Target, a MaoC-like domain-containing protein from Actinomycetota: MAAPRSGTGEVPQWFYEDLVPGRSFDLGETVVDGAEMLAFAQRFDPQWYHVDEKLAADSEYGGLIASGWFTASLFMRGYVDRVLSRAAAAASPGLEELRWKAPVRAGDTLTGELHVLDRAPSATRPGLGTVQLAGSLSRRGADGDVPVLQLRFRGWFARRPT

Starting antibody Fv: VH: EVQLQESGPGLVQPSQSLSITCTVSGFKLKKYIIHWVRQSPGKGLEWLGVIYGRGRTEYNAAFISRLSISKDNSKSQVFFKMNSLQTNDTAIYFCVRRGPLDNASVYWGQGTLVTVSA VL: DVLMTQTPLSLPVSLGDQASISCRSSQTLDGQFDFHSLEWYLQKPGQSPKLLIYKISNRASGVPDRFSGSGSGTDFTLKISRVEAADLGVYYCFQNVFEPKTFGGGTKLEIK

Folding the sequences together gives this model.
Amino acid sequence: MAAPRSGTGEVPQWFYEDLVPGRSFDLGETVVDGAEMLAFAQRFDPQWYHVDEKLAADSEYGGLIASGWFTASLFMRGYVDRVLSRAAAAASPGLEELRWKAPVRAGDTLTGELHVLDRAPSATRPGLGTVQLAGSLSRRGADGDVPVLQLRFRGWFARRPT
Amino acid sequence: EVQLQESGPGLVQPSQSLSITCTVSGFKLKKYIIHWVRQSPGKGLEWLGVIYGRGRTEYNAAFISRLSISKDNSKSQVFFKMNSLQTNDTAIYFCVRRGPLDNASVYWGQGTLVTVSA
Amino acid sequence: DVLMTQTPLSLPVSLGDQASISCRSSQTLDGQFDFHSLEWYLQKPGQSPKLLIYKISNRASGVPDRFSGSGSGTDFTLKISRVEAADLGVYYCFQNVFEPKTFGGGTKLEIK
């Protein structure tokens, strides 16, 4: 009798049945570290506005901006830390929409949210359910939060053992 | 307080050059982007060009052969020069501050009227 | 150059009316990060233009919620739910997606 594990290998608190449509999760807050942002871009996305401070400063960007994939990785970390670490998660079947809404800079404070949109038992994976999720990151600003990232994706989660 | 003030010649004769100085205060010019826009009865609002924080410029192709924008960050001044003026260059000329990536804040100078008349 | 066509050119209203101004671009405005997008400006007599709406639908600081922007692709609309005297003037749409950046021809909002 193998018990389901959370996405980080621990005893789950949440199963498919606990992820009801309309439920939301606070993914926490992070401050964008400029050294990490640059290192990611140098390795994976070395376009000039991500790695060349002088060229970026002399453009409409006004300085370095984060790779969109780095921003997505920050969302994923919040999702792991706040949800997948406690949920009986399996691998995701896919991502339907990814939008980069605004640039991200070193020193930005980002806050994340996750919302359950819908769910259904998996037709192809017995013991799992498919959960449709909306994720977002926002940058804190003087006049309120500014969306920087929006996702719509699916996750597989184990159903509660009987 | 953010302010931009254009200072130009007022009256220019055809075929002569136009020079306008935009003097700014309340912000460090090096950190912002300055656009130039003019407004005329015949053509309304026209974007002319831009100078970025470290001095790189881009110009509307219709003006590139006769337009030069430069600046002195230490004096908080931007310089606009346009050659070979004709009567249809009569307009109010504005300098406009935009933040890099800051779409929520745009500051216009009051504008300076330039009349090109024989 | 991207042509920005505003309609109507003149919009007479009574105070308290709803007003709607259209802006159509000759190309789809699909800028990166949405910050290269469609903006709306109001110019009152004797004044410089002032930003009302950025990124199609976001109100600039201090702009009342009776102003709303919408649209996508090539078709954009500014609506004023209840026109006040302070709203009279000329409205311009502006695209900063493509170079050269271009304005619409303007719509004069005036008392009929």

The site is mostly loops. One target stretch carries the acidic D58 and E60, followed by Y61 and G62. Another runs from W100 through P103 to the basic R105, with R139 nearby. Heavy-chain CDR-H2 lies against target residues 58 to 60, CDR-H3 reaches both stretches, and light-chain CDR-L1 covers a largely nonpolar patch around target I65, W100 and P103.

Numbering is sequential along each chain. All structures and outcomes are computed, so designs are judged on predicted interfaces rather than measured affinities. Each is compared with the parent sequence, the best so far.

## Design 1

The substitutions are heavy-chain P to F at position 100 and light-chain K to N at position 101. Predicted affinity falls. In the parent, the proline touches target G62 and makes a backbone hydrogen bond to R105, while the lysine forms a salt bridge with target E60. Asparagine cannot supply that charge, but the new complex is too uncertain to assign a cause.

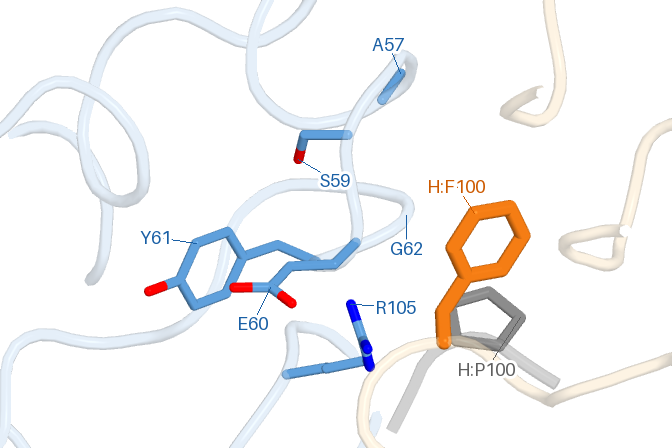
Heavy-chain P to F at position 100 near target G62 and R105, with the old side chain gray, the new one orange and target residues blue. Only one of the repeated predictions is pictured each time, with dashes for its possible hydrogen bonds; a bond that most other predictions lack is treated as absent in the text.

## Design 2

With heavy-chain P to K at position 100 and light-chain F to W at position 35, predicted binding is about unchanged. Lysine keeps the contact with target G62 but not the hydrogen bond to R105. The larger light-chain ring stays on target P103 and trades Y61 for A102. The parent sequence is retained.

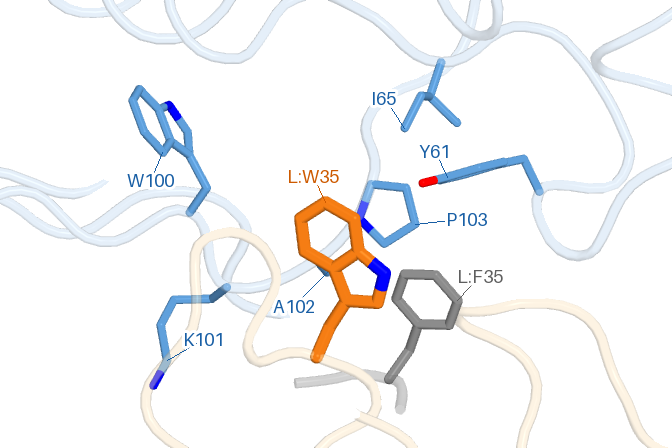
Light-chain F to W at position 35, with target Y61, A102 and P103.

## Design 3

Heavy-chain G to D at position 53 and light-chain F to L at position 33 give weaker predicted binding. The glycine grazes target A57 and D58, so an aspartate there might be repelled. Leucine offers less surface than the ring that covers target I65, W100, A102 and P103. Both explanations are tentative, since no reliable binding geometry emerges.

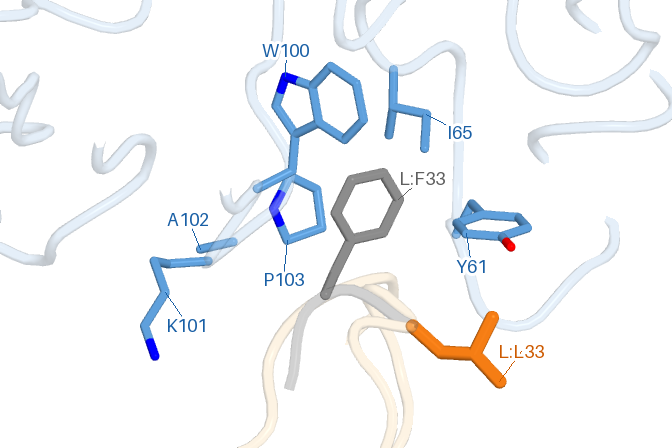
Light-chain F to L at position 33, laid onto the parent's pose, with target I65, W100 and P103.

## Design 4

Two heavy-chain substitutions, Y to L at position 52 and P to L at position 100, lower predicted affinity. The parent's tyrosine lies along target D58, S59 and E60, and leucine may cover that stretch less well than a flat ring. The antibody's placement is uncertain, so neither leucine's contacts are known.

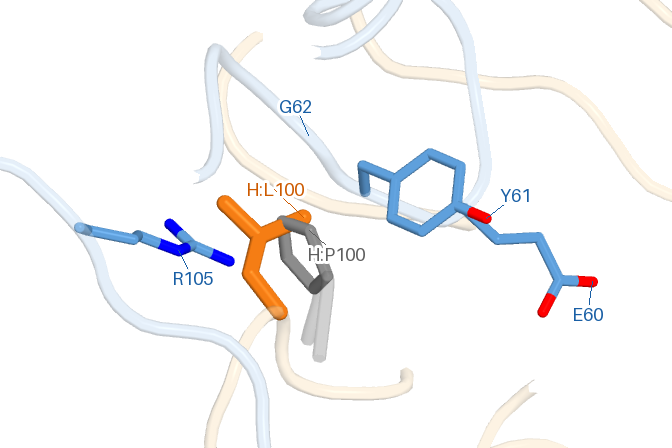
Heavy-chain P to L at position 100, laid onto the parent's pose, with target G62 and R105.

## Design 5

The heavy chain takes G to Q at position 53 and P to R at position 100, and predicted affinity rises. Where glycine made only glancing contact, glutamine hydrogen bonds to the target S59 backbone and, through its own backbone, to D58. Arginine keeps the contact with target G62 but brings a like charge near R105. The added hydrogen bonds plausibly help, though neither substitution is tested alone. Both enter the parent sequence.

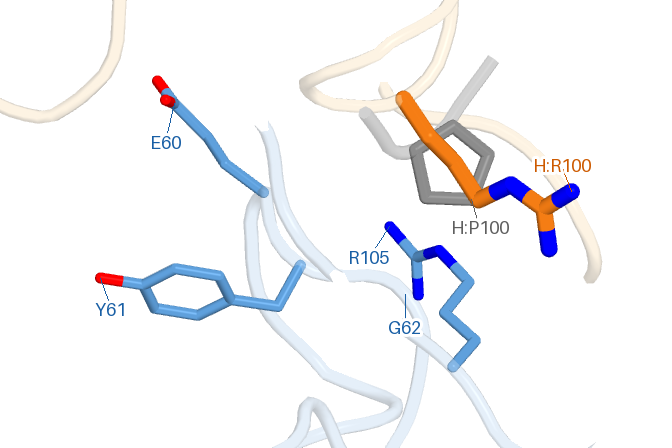
Heavy-chain P to R at position 100, with target G62 and R105.

## Design 6

After heavy-chain Y to F at position 52 and R to Y at position 54, predicted affinity holds roughly level. Phenylalanine covers the same target residues as tyrosine, suggesting the hydroxyl is dispensable. Position 54 reaches target K54 and A57 and keeps its backbone hydrogen bond to D58, which needs no particular side chain. Neither substitution is kept.

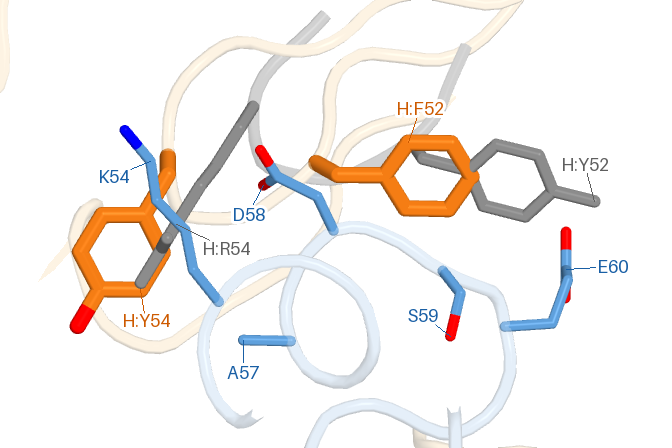
Heavy-chain Y to F at position 52 and R to Y at position 54, with target K54 and A57 through E60.

## Design 7

Light-chain F to K at position 33 and D to Q at position 34 weaken predicted binding. Lysine finds a salt bridge with target E60 but gives up the ring's broad contact with I65 and W100 through P103. Glutamine loses the aspartate's salt bridge and backbone hydrogen bond to target K101, and only brushes W100. The new charge pair apparently cannot cover these losses.

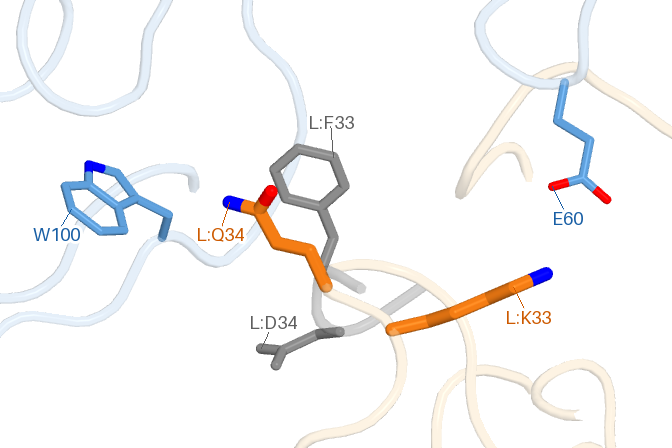
Light-chain F to K at position 33 and D to Q at position 34, with the parent laid onto the new pose near target E60 and W100.

## Design 8

This design combines heavy-chain L to V at position 101, heavy-chain D to I at position 102 and light-chain F to E at position 35. Predicted binding is weaker. Valine loses leucine's backbone hydrogen bond to target E60 and its contacts with Y61 and P103. Isoleucine cannot form the aspartate's salt bridges with target R105 and R139. Glutamate hardly reaches the nonpolar patch where phenylalanine met target A102 and P103. Any of these could contribute.

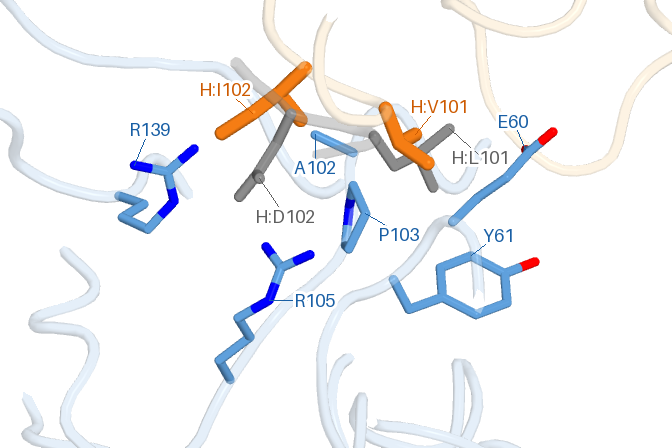
Heavy-chain L to V at position 101 and D to I at position 102, with target E60, P103, R105 and R139.

## Design 9

With heavy-chain Y to D at position 52 and R to Y at position 56, predicted affinity falls sharply. The first replaces a ring with an acid beside target D58 and E60, and the second removes an arginine that hydrogen bonds to the D58 backbone. Charge repulsion is a reasonable inference, but there is no dependable model of the complex to confirm it.

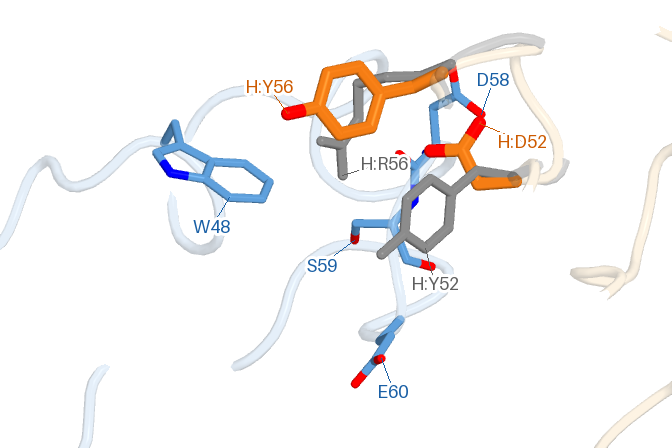
Heavy-chain Y to D at position 52 and R to Y at position 56, laid onto the parent's pose, with target D58, S59 and E60.

## Design 10

Heavy-chain Y to F at position 52 and R to W at position 100 leave predicted binding much the same. Phenylalanine again preserves the contacts with target D58 through E60. Tryptophan still touches target G62, and removing the like charge near R105 brings no evident benefit. The parent sequence stands.

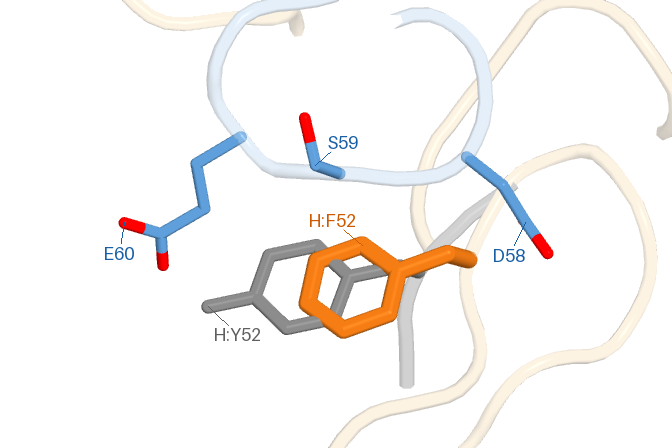
Heavy-chain Y to F at position 52, with target D58, S59 and E60.

## Design 11

The substitutions are heavy-chain L to I at position 101, light-chain G to S at position 31 and light-chain F to Y at position 33. Predicted binding is stronger. Isoleucine keeps the backbone hydrogen bond to target E60 and the contact with Y61, but leaves P103. Tyrosine touches only W100 of the target patch that phenylalanine covered, and position 31 has no consistent contact before or after. Although heavy-chain R100 now rests against target R105, the contacts do not readily explain the gain. All three are carried forward.

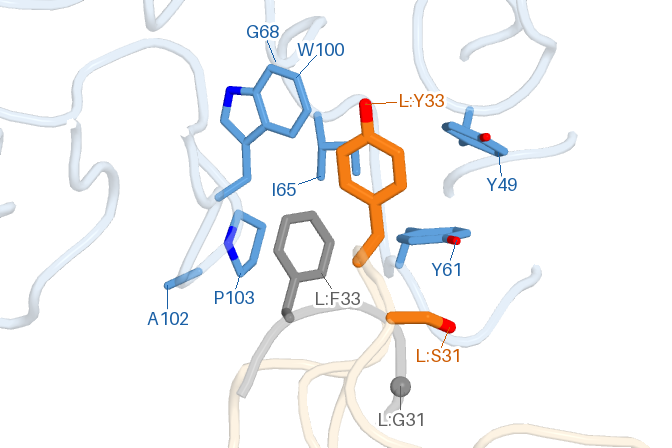
Light-chain F to Y at position 33 and G to S at position 31, with target Y49, I65, W100 and P103.

## Design 12

Heavy-chain D to W at position 102 and light-chain D to L at position 30 make predicted binding much weaker. Tryptophan lies against target R105, but the salt bridges to R105 and R139 disappear, as does the backbone hydrogen bond from heavy-chain I101 to target E60. Light-chain position 30 stays clear of the target, making the heavy-chain substitution the likelier cause.

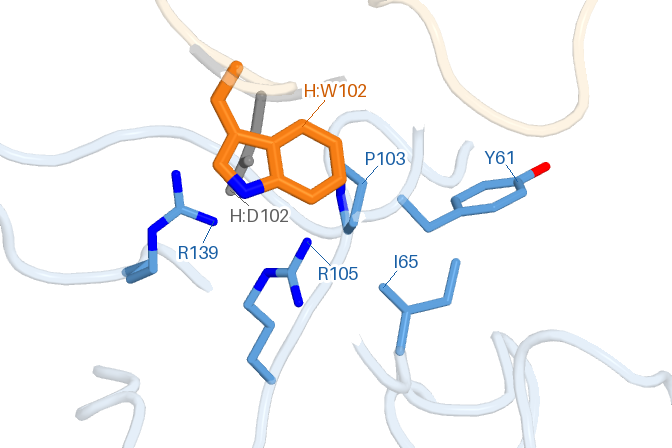
Heavy-chain D to W at position 102, with target P103, R105 and R139.

## Design 13

The heavy chain receives R to H at position 100 and D to Y at position 102, and predicted affinity drops steeply. Histidine keeps target G62 but leaves R105. Tyrosine touches target P103, R105 and R139 and hydrogen bonds to D108 and the R105 backbone, yet forms no salt bridge. Together with designs 8 and 12, this suggests that neutral contacts are a poor exchange for a negative charge beside these arginines.

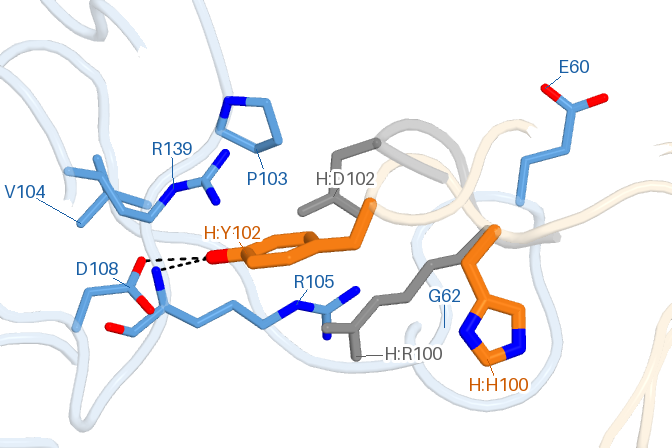
Heavy-chain D to Y at position 102 and R to H at position 100, with target G62, R105, D108 and R139.

## Design 14

With heavy-chain R to K at position 54 and S to P at position 105, predicted affinity rises. Lysine keeps arginine's contact and backbone hydrogen bond with target D58. Position 105 has no lasting target contact in either form, though proline may stiffen CDR-H3. Elsewhere, heavy-chain I33 regains target E60, heavy-chain I101 reaches P103, and light-chain Y33 hydrogen bonds to target H50, while light-chain K101 loses its salt bridge to E60. The benefit may be indirect, and both substitutions are kept.

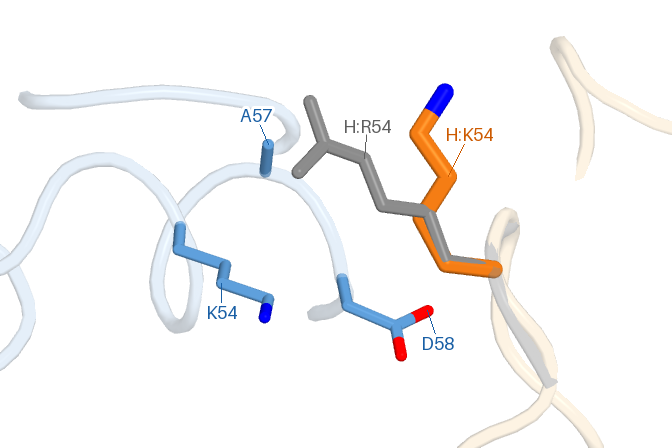
Heavy-chain R to K at position 54, with target K54, A57 and D58.

## What the target asks of a binder

Design 14 is the best overall, with a confidently modelled interface and far stronger predicted binding than the start.

Final sequence: VH: EVQLQESGPGLVQPSQSLSITCTVSGFKLKKYIIHWVRQSPGKGLEWLGVIYQKGRTEYNAAFISRLSISKDNSKSQVFFKMNSLQTNDTAIYFCVRRGRIDNAPVYWGQGTLVTVSA VL: DVLMTQTPLSLPVSLGDQASISCRSSQTLDSQYDFHSLEWYLQKPGQSPKLLIYKISNRASGVPDRFSGSGSGTDFTLKISRVEAADLGVYYCFQNVFEPKTFGGGTKLEIK

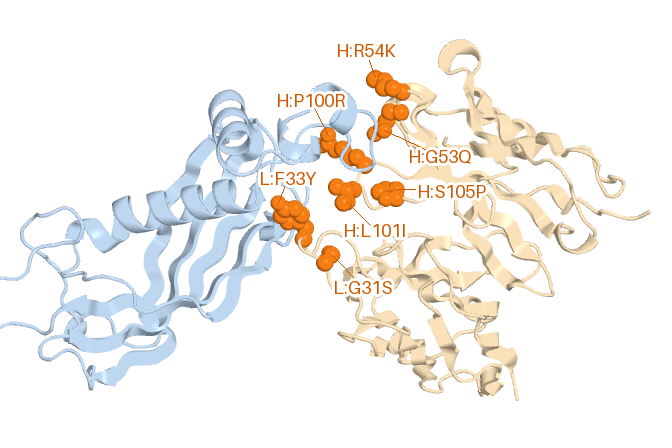
The final complex, with the target pale blue, the binder pale orange and side chains that differ from the start as orange spheres.

The predictions favor an aspartate at heavy-chain position 102, paired with target R105 and R139. Beside it, leucine or isoleucine at position 101 covers target Y61 and makes a backbone hydrogen bond to E60. Against target D58 through E60, they favor a ring at heavy-chain position 52 and hydrogen-bond donors such as Q53 and R56, supported by the CDR-H2 backbone. Heavy-chain positions 54 and 100 accept more varied side chains.

In the light chain, the favored arrangement has aromatic residues at positions 33 and 35 around target W100 and P103, D34 paired with target R99 and K101, and H36 hydrogen bonded to target E60.

The predictions argue against acids at heavy-chain positions 52 and 53, charges in place of the light-chain rings, and hydrophobic or aromatic replacements for heavy-chain D102. Since every design combines substitutions, each of these preferences remains an inference.